# Shaping a minibinder for an Imm50 family immunity protein

The target was an Imm50 family immunity protein from Streptomycetaceae. Its binding site spanned several strands, their neighbouring loops and a helix, and mixed nonpolar patches with charged side chains, many of them arginines.

Target sequence: MTALYSELPPLEHLVLRSVHLSPYGAAVKLRVELPRFPDLAPPAWTEAGCDRFEAQIEFMGVGEDLRMRGVPDHTVVDIELAPFVESRERRITVTVSGPGLSLDFTAHAALRAGRLNAYRSSGADPYAARRWFESRLDQRLHPNQVLPPTTAKTFYER

The starting minibinder had 87 residues and met this site mainly through its first two helices and a long C-terminal loop.

Starting sequence: SRKIDFDEFVDALLSVSKGFGRTPEDLKDQISLAVVEGKSKETIIEEMSELARQAGMTEEQVEDLEGVIEYYIEHEPKLYNVDDDNF

Predicted complex (target, then binder):
């Protein structure tokens, strides 16, 4: 994400597309569209006419106190991160809030932004639109250039 | 452990993920958690190699797993550490 923005944007006014829970990292992954297209976007994205940008914000070591009400349906959310220390470990309280949706959990204070991608908003369903990926690995793992709305075993599906 | 290139990494990642009955993303999550927990690369390799053997993977597949872990840790970005002032 830092290679795409001259200044890292706040996690506000995001469109939440999915919540994915993974046991293999005690992970919560939030698929979000950012409200502002990257100012340092790869030339290939600009040349393709991309005007929307998505990331998966990945939290690890998620505590057993996770609570969710509602299901994302293109919901505009804010994500608040409040640091704290527990047993000399840096952690965060994560609060995701939007109309008809709340998600609260704790996690390690280290997070990842993955599956960085762009698409064109020109009439395509955001889930079906062709993706231009930031990383070579994502390009290789998604040769049809589409991200599914859920993976098998996601906790919340649309 | 031997350096592998990107194409070898992708092939090994896919093969090892199938050996575990996992997606490539699940494997990346497992490695990422171990890194966040402060485990050394050597410890991650040792522990995950034992899991691979318990899953019935061959020694060749265990060597591929080592290459995957090394490549991923060296080339995978970007843990953002949340500070009070940075978010």
């Amino acid at each position: 994400m830092t290679a795409l923005y001259s200044e890292l944007p706040p996690l506000e006014h995001l469109v939440l597309r999915s919540v994915h829970l993974s046991p293999y990292g005690a992970a919560v992954k939030l698929r979000v569209e950012l409200p502002r297209f990257p100012d340092l976007a790869p030339p290939a994205w600009t040349e393709a006419g991309c005007d929307r940008f998505e990331a998966q914000i990945e939290f690890m070591g998620v505590g057993e106190d996770l609570r969710m009400r509602g299901v994302p349906d293109h919901t505009v959310v804010d994500i608040e991160l409040a640091p704290f220390v527990e047993s000399r470990e840096r952690r965060i309280t994560v609060t995701v809030s939007g109309p008809g949706l709340s998600l609260d959990f704790t996690a390690h204070a280290a997070l990842r932004a993955g599956r960085l991608n762009a698409y064109r908003s020109s009439g395509a369903d955001p889930y079906a639109a062709r993706r231009w990926f930031e990383s070579r690995l994502d390009q290789r793992l998604h040769p049809n250039q589409v991200l599914p709305p859920t993976t098998a075993k996601t906790f919340y599906e649309r | 452990s031997r350096k592998i290139d990107f194409d070898e990494f992708v092939d090994a990642l896919l093969s090892v993920s199938k050996g575990f009955g996992r997606t490539p993303e699940d494997l990346k999550d497992q490695i990422s958690l171990a890194v966040v927990e402060g485990k050394s690369k050597e410890t991650i390799i040792e522990e995950m190699s034992e899991l691979a053997r318990q899953a019935g993977m061959t020694e060749e597949q265990v060597e591929d797993l080592e290459g995957v872990i090394e490549y991923y840790i060296e080339h995978e970005p970007k843990l953002y550490n949340v500070d009070d002032d940075n978010f």

Each variant was made from the best design so far, called the baseline, and compared with it. Every gain, loss and tie, like every structure, was estimated by computation rather than measured. Target residues are labelled as such, and all others belong to the binder.

## The two helices and the C-terminal loop

The first variant combined F9Q in helix 1 with S32F in helix 2. F9 had rested against target L137, and S32 had hydrogen-bonded to target R112. The pair came out far behind in the prediction. Q9 found no steady partner, while F32 lay against target M60 and R112. Losing a nonpolar contact or adding a bulky ring could each have been responsible.

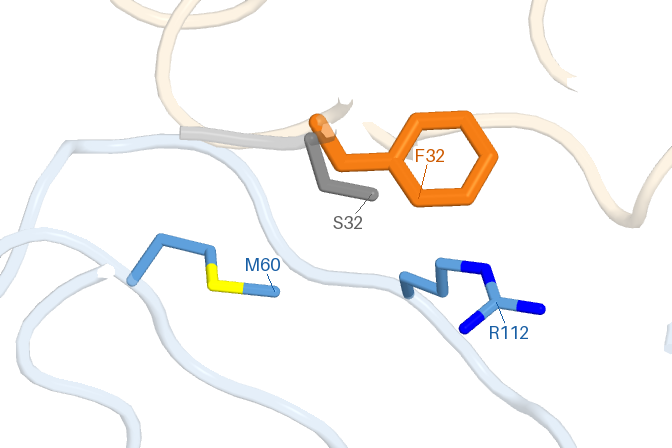
S32F beside target M60 and R112, with the old side chain gray, the new one orange and target residues blue. Only one of the repeated predictions is pictured each time, with dashes for its possible hydrogen bonds; the description keeps to bonds found in a majority of the models.

D83A removed a loop carboxylate that had formed a salt bridge with target R90. The prediction put it about level with the baseline, and it was not kept. A83 only grazed that arginine, suggesting that the bridge added little, as is common when water competes for the charges.

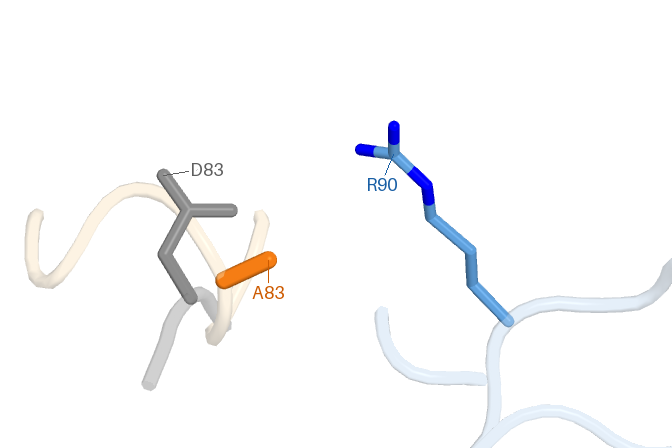
D83A beside target R90.

Next, L13K was paired with Y80A. L13 in helix 1 had only brushed target L137. Y80 in the loop had hydrogen-bonded to the backbone of target M1 and T2, lain against target T2 and L111, and paired its backbone with that of target L111. This variant fell far behind, and it could not be placed reliably on the target. Losing the well-connected tyrosine was a plausible cause, although the new lysine might also have disturbed the binder's fold.

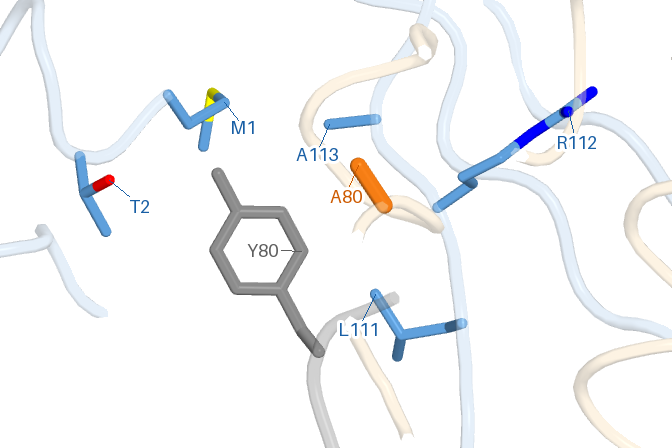
Y80A, laid onto the baseline's pose, with target M1, T2, L111, R112 and A113.

D7Y and D26Y exchanged two aspartates for tyrosines. D7 in helix 1 had formed a salt bridge with target R140, and D26 in helix 2 had touched target Y24. The result trailed far behind in the prediction. Y7 leaned on the arginine without balancing its charge, Y26 scarcely reached target Y24, and D29 and S32 lost their hydrogen bonds to target S22 and R112. The rings seemed poor compensation for the missing polar contacts.

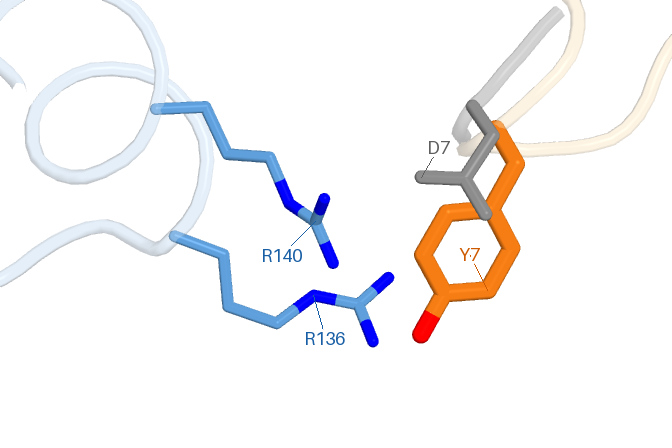
D7Y near target R136 and R140.

V36Q put an amide in helix 2 where valine had nestled against target M60 and H108. It came out behind. Q36 reached the same two residues, but hydrogen bonds from D29 to target S22 and from Y80 to target T2 disappeared. This patch probably suited a compact nonpolar group better than a longer polar one.

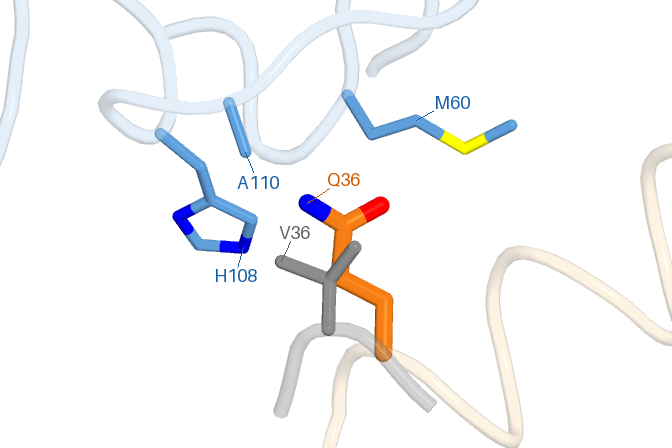
V36Q with target M60, H108 and A110.

F6D was tried together with Q30R. In helix 1, F6 had lain across target R136, L137 and R140, while Q30 in helix 2 had shared a backbone hydrogen bond with target Y24. The prediction placed the variant far behind. D6 held no lasting contact, and R30 touched target Y24 without the backbone bond. Either loss could have mattered, and new salt bridges from D7 and D11 to target R136 and R140 did not make up for them.

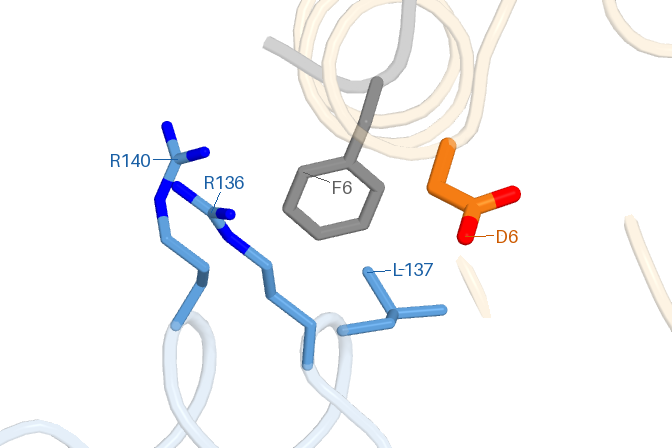
F6D facing target R136, L137 and R140.

K28L replaced a helix 2 lysine that had rested on target L137. It finished roughly even with the baseline and was set aside. L28 made only glancing contact with that leucine, while E25 traded its salt bridge with target K29 for a hydrogen bond to target H142. A more hydrophobic side chain apparently offered little without a closer fit.

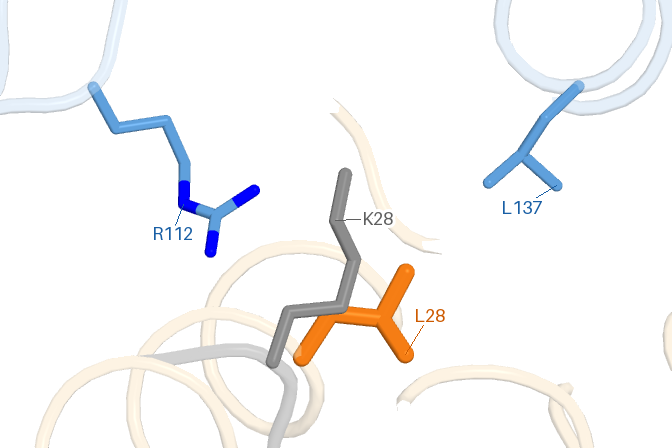
K28L near target R112 and L137.

E25K reversed a charge in helix 2, and Y72Q accompanied it in helix 4. E25 had formed salt bridges with target K29 and R115, whereas Y72 had merely skimmed target R112. Together they came out behind. K25 now sat against two positive side chains, and Q72 had no steady contact. Repulsion was the likelier explanation, though the changes were not tested apart.

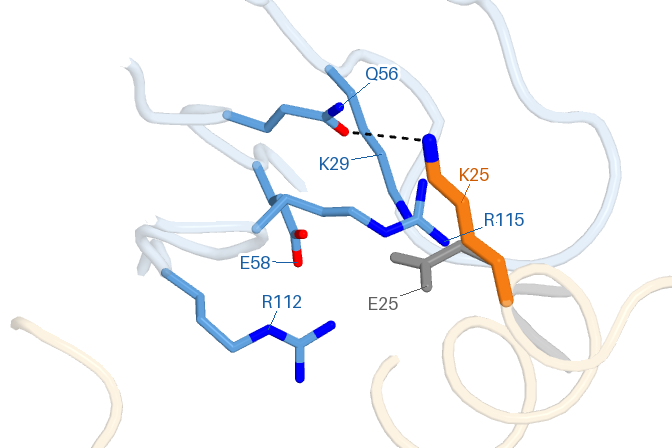
E25K among target K29, E58, R112 and R115.

F6W and D26E enlarged two side chains while preserving their character. F6 had contacted target R136, L137 and R140, and D26 target Y24. This variant also landed behind in the prediction. E26 kept its partner, but W6 touched only the arginines, and D7 lost its salt bridge to target R140. The larger ring may have fitted the target helix less well.

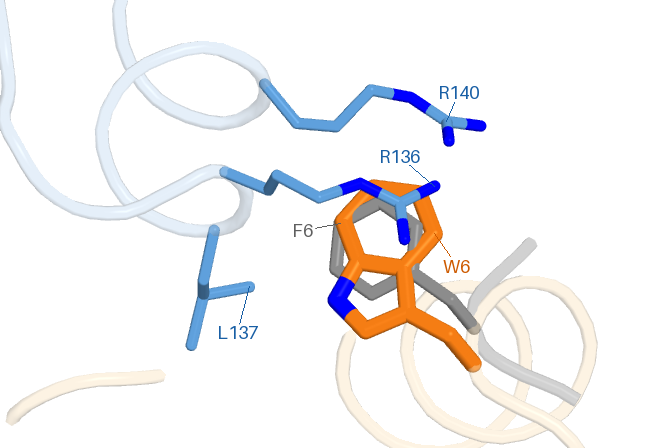
F6W against target R136, L137 and R140.

## The edges of the interface

V10A and R22A shortened a helix 1 residue lying against target R140 and a loop residue lying against target Y24. The prediction was essentially a tie, and neither change was carried forward. A10 still reached its partner, while A22 hardly did. New contacts from D11, L13 and L14 to the target helix may have offset what was lost.

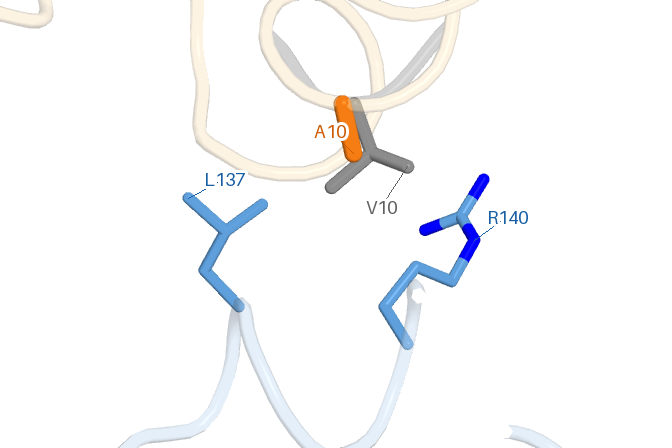
V10A beside target L137 and R140.

D84Y altered a loop residue that had barely reached target R90. It came out level and was not adopted. Y84 settled against target P83, but Y80 lost its contacts with target T2, so one gain along the loop may have cancelled a nearby loss.

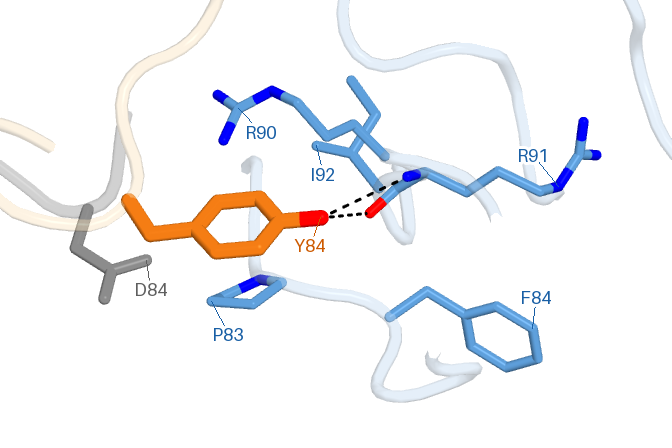
D84Y near target P83, F84, R90 and I92.

K28H revisited the lysine that lay on target L137. Neither ahead nor behind in the prediction, it left the baseline unchanged. H28 touched and hydrogen-bonded to target R112, while E25 lost its salt bridge with target K29. Taken with K28L, this suggested a tolerant position where different contacts were of similar worth.

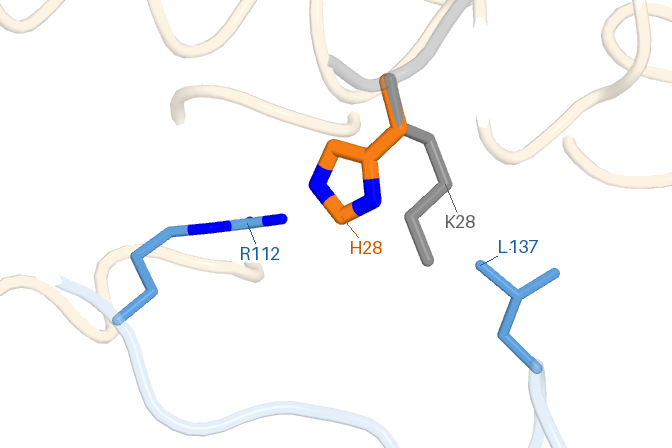
K28H with target R112 and L137.

L13G and L14H replaced two helix 1 leucines that had lightly touched target L137 and L141, respectively. The variant came out behind. G13 had no stable contact, H14 and P24 met target Y156, and P24 and K28 lost their contacts with target L141 and L137. Glycine may have loosened the helix, or the leucines may have helped hold neighbouring residues in position.

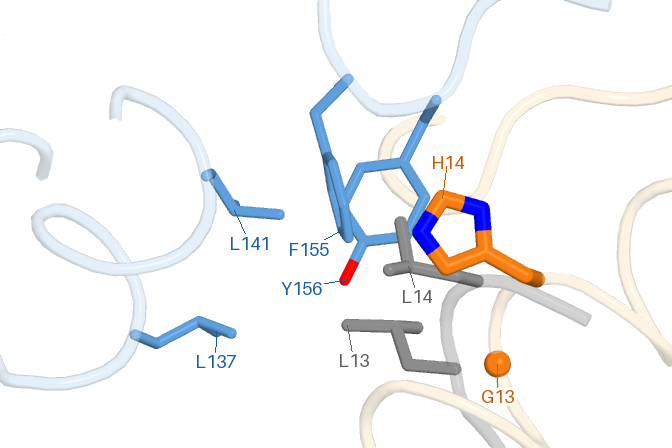
L13G and L14H near target L137, L141, F155 and Y156.

## The target's strands and the adjoining binder loop

S32N changed the helix 2 serine that had hydrogen-bonded to target R112. It came out ahead in the prediction and became the baseline. N32 gave up that bond and lay against target M60 and R112, so a modestly larger side chain may have filled the space better. Phenylalanine had reached the same residues, but its pairing with F9Q left open whether it was too large.

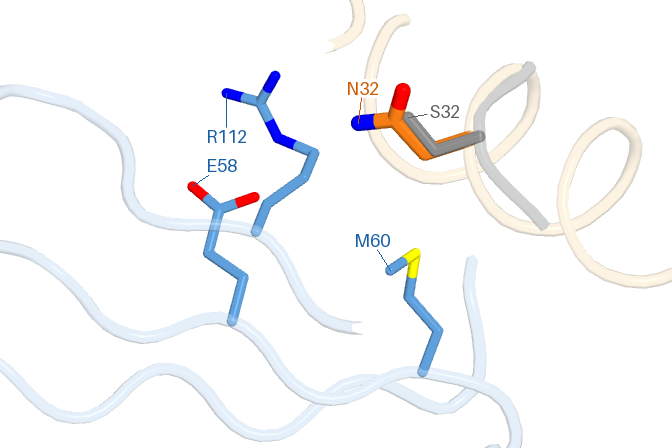
S32N beside target E58, M60 and R112.

With N32 in place, D7Y was combined with V82I. D7 had paired with target R140, while V82 in the loop had touched target L81, I92 and A109, sharing a backbone hydrogen bond with that alanine. The prediction put this variant behind. I82 kept those contacts and added target L111 and R90, but the salt bridges at positions 7 and 83 were lost. Suspicion fell on D7Y, now present in two setbacks, although it was never tested alone.

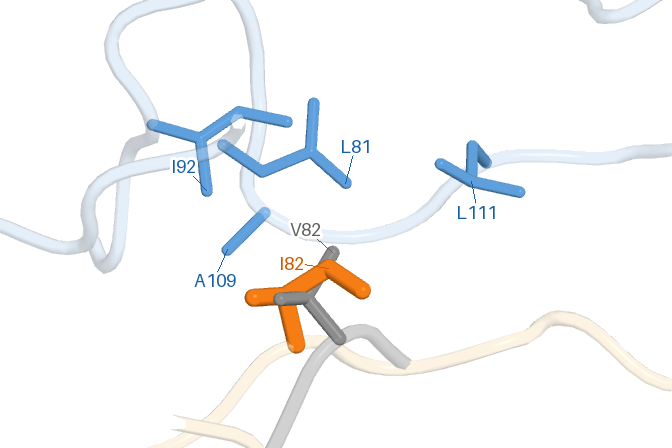
V82I among target L81, I92, A109 and L111.

P77A and L79F altered the start of the C-terminal loop, where P77 had grazed target R112 and L79 had rested against it. The pair came out ahead, and both joined the baseline. F79 spread across target M60, A110 and R112, and the backbones of E76 and K78 gained hydrogen bonds to that arginine, which A77 still hardly touched. The ring may have covered the patch more fully, or removing proline may have let the backbone adjust.

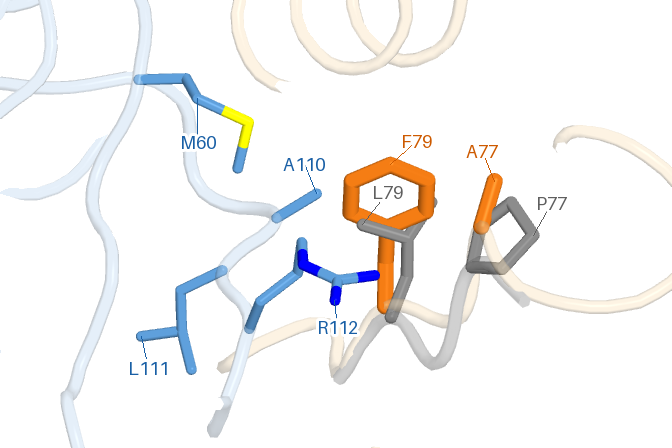
P77A and L79F with target M60, A110, L111 and R112.

E76R and A77V followed. E76 in helix 4 had touched target L137 and bonded through its backbone to target R112, which A77 only brushed. This variant finished behind and was dropped. R76 kept the backbone bond but left target L137, V77 remained marginal, and K78 lost its bond to target R112. A positive charge near that arginine, or a branched side chain at position 77, might have unsettled the loop.

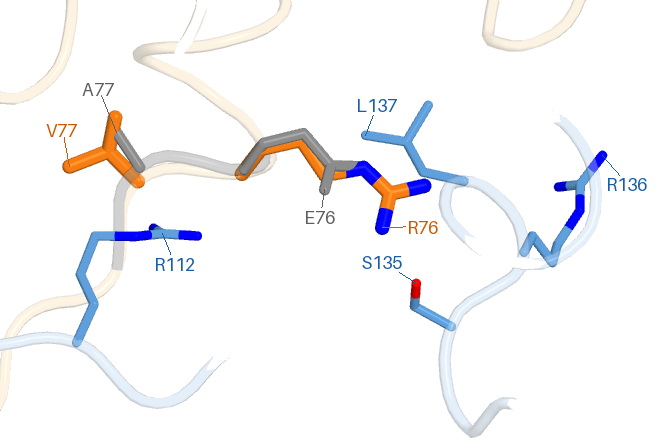
E76R and A77V near target R112, S135, R136 and L137.

## The interface as a whole

The best design carried S32N, P77A and L79F, and came out far ahead of the starting design in the prediction, with a confidently modelled interface.

Final sequence: SRKIDFDEFVDALLSVSKGFGRTPEDLKDQINLAVVEGKSKETIIEEMSELARQAGMTEEQVEDLEGVIEYYIEHEAKFYNVDDDNF

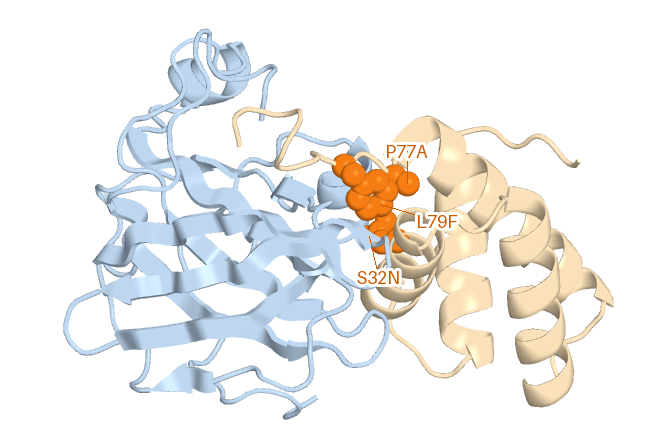
The final complex, with the target pale blue, the binder pale orange and side chains that differ from the start as orange spheres.

Around target M60 and R112, the predictions favored asparagine at position 32, a compact nonpolar valine at 36, and alanine at 77 together with phenylalanine at 79, with the nearby backbone hydrogen-bonding to the arginine. Along the loop, they favored designs that kept aromatic Y80, which, like V82, paired its backbone with the target's.

Against the target helix, the favored designs kept phenylalanines at 6 and 9 and an acidic residue at 7 facing target R140. They also kept an acid at 25 facing target K29 and R115. These preferences, like that for Y80, were inferred from paired changes and so were less certain.

Positions 10, 22, 28, 83 and 84 tolerated the changes tried without benefit. The predictions argued against glutamine at 36, and against combinations that removed the interface's aromatic rings, replaced the leucines at 13 and 14, sacrificed the D7 salt bridge, or put positive charge at 25 or 76 beside the target's basic residues.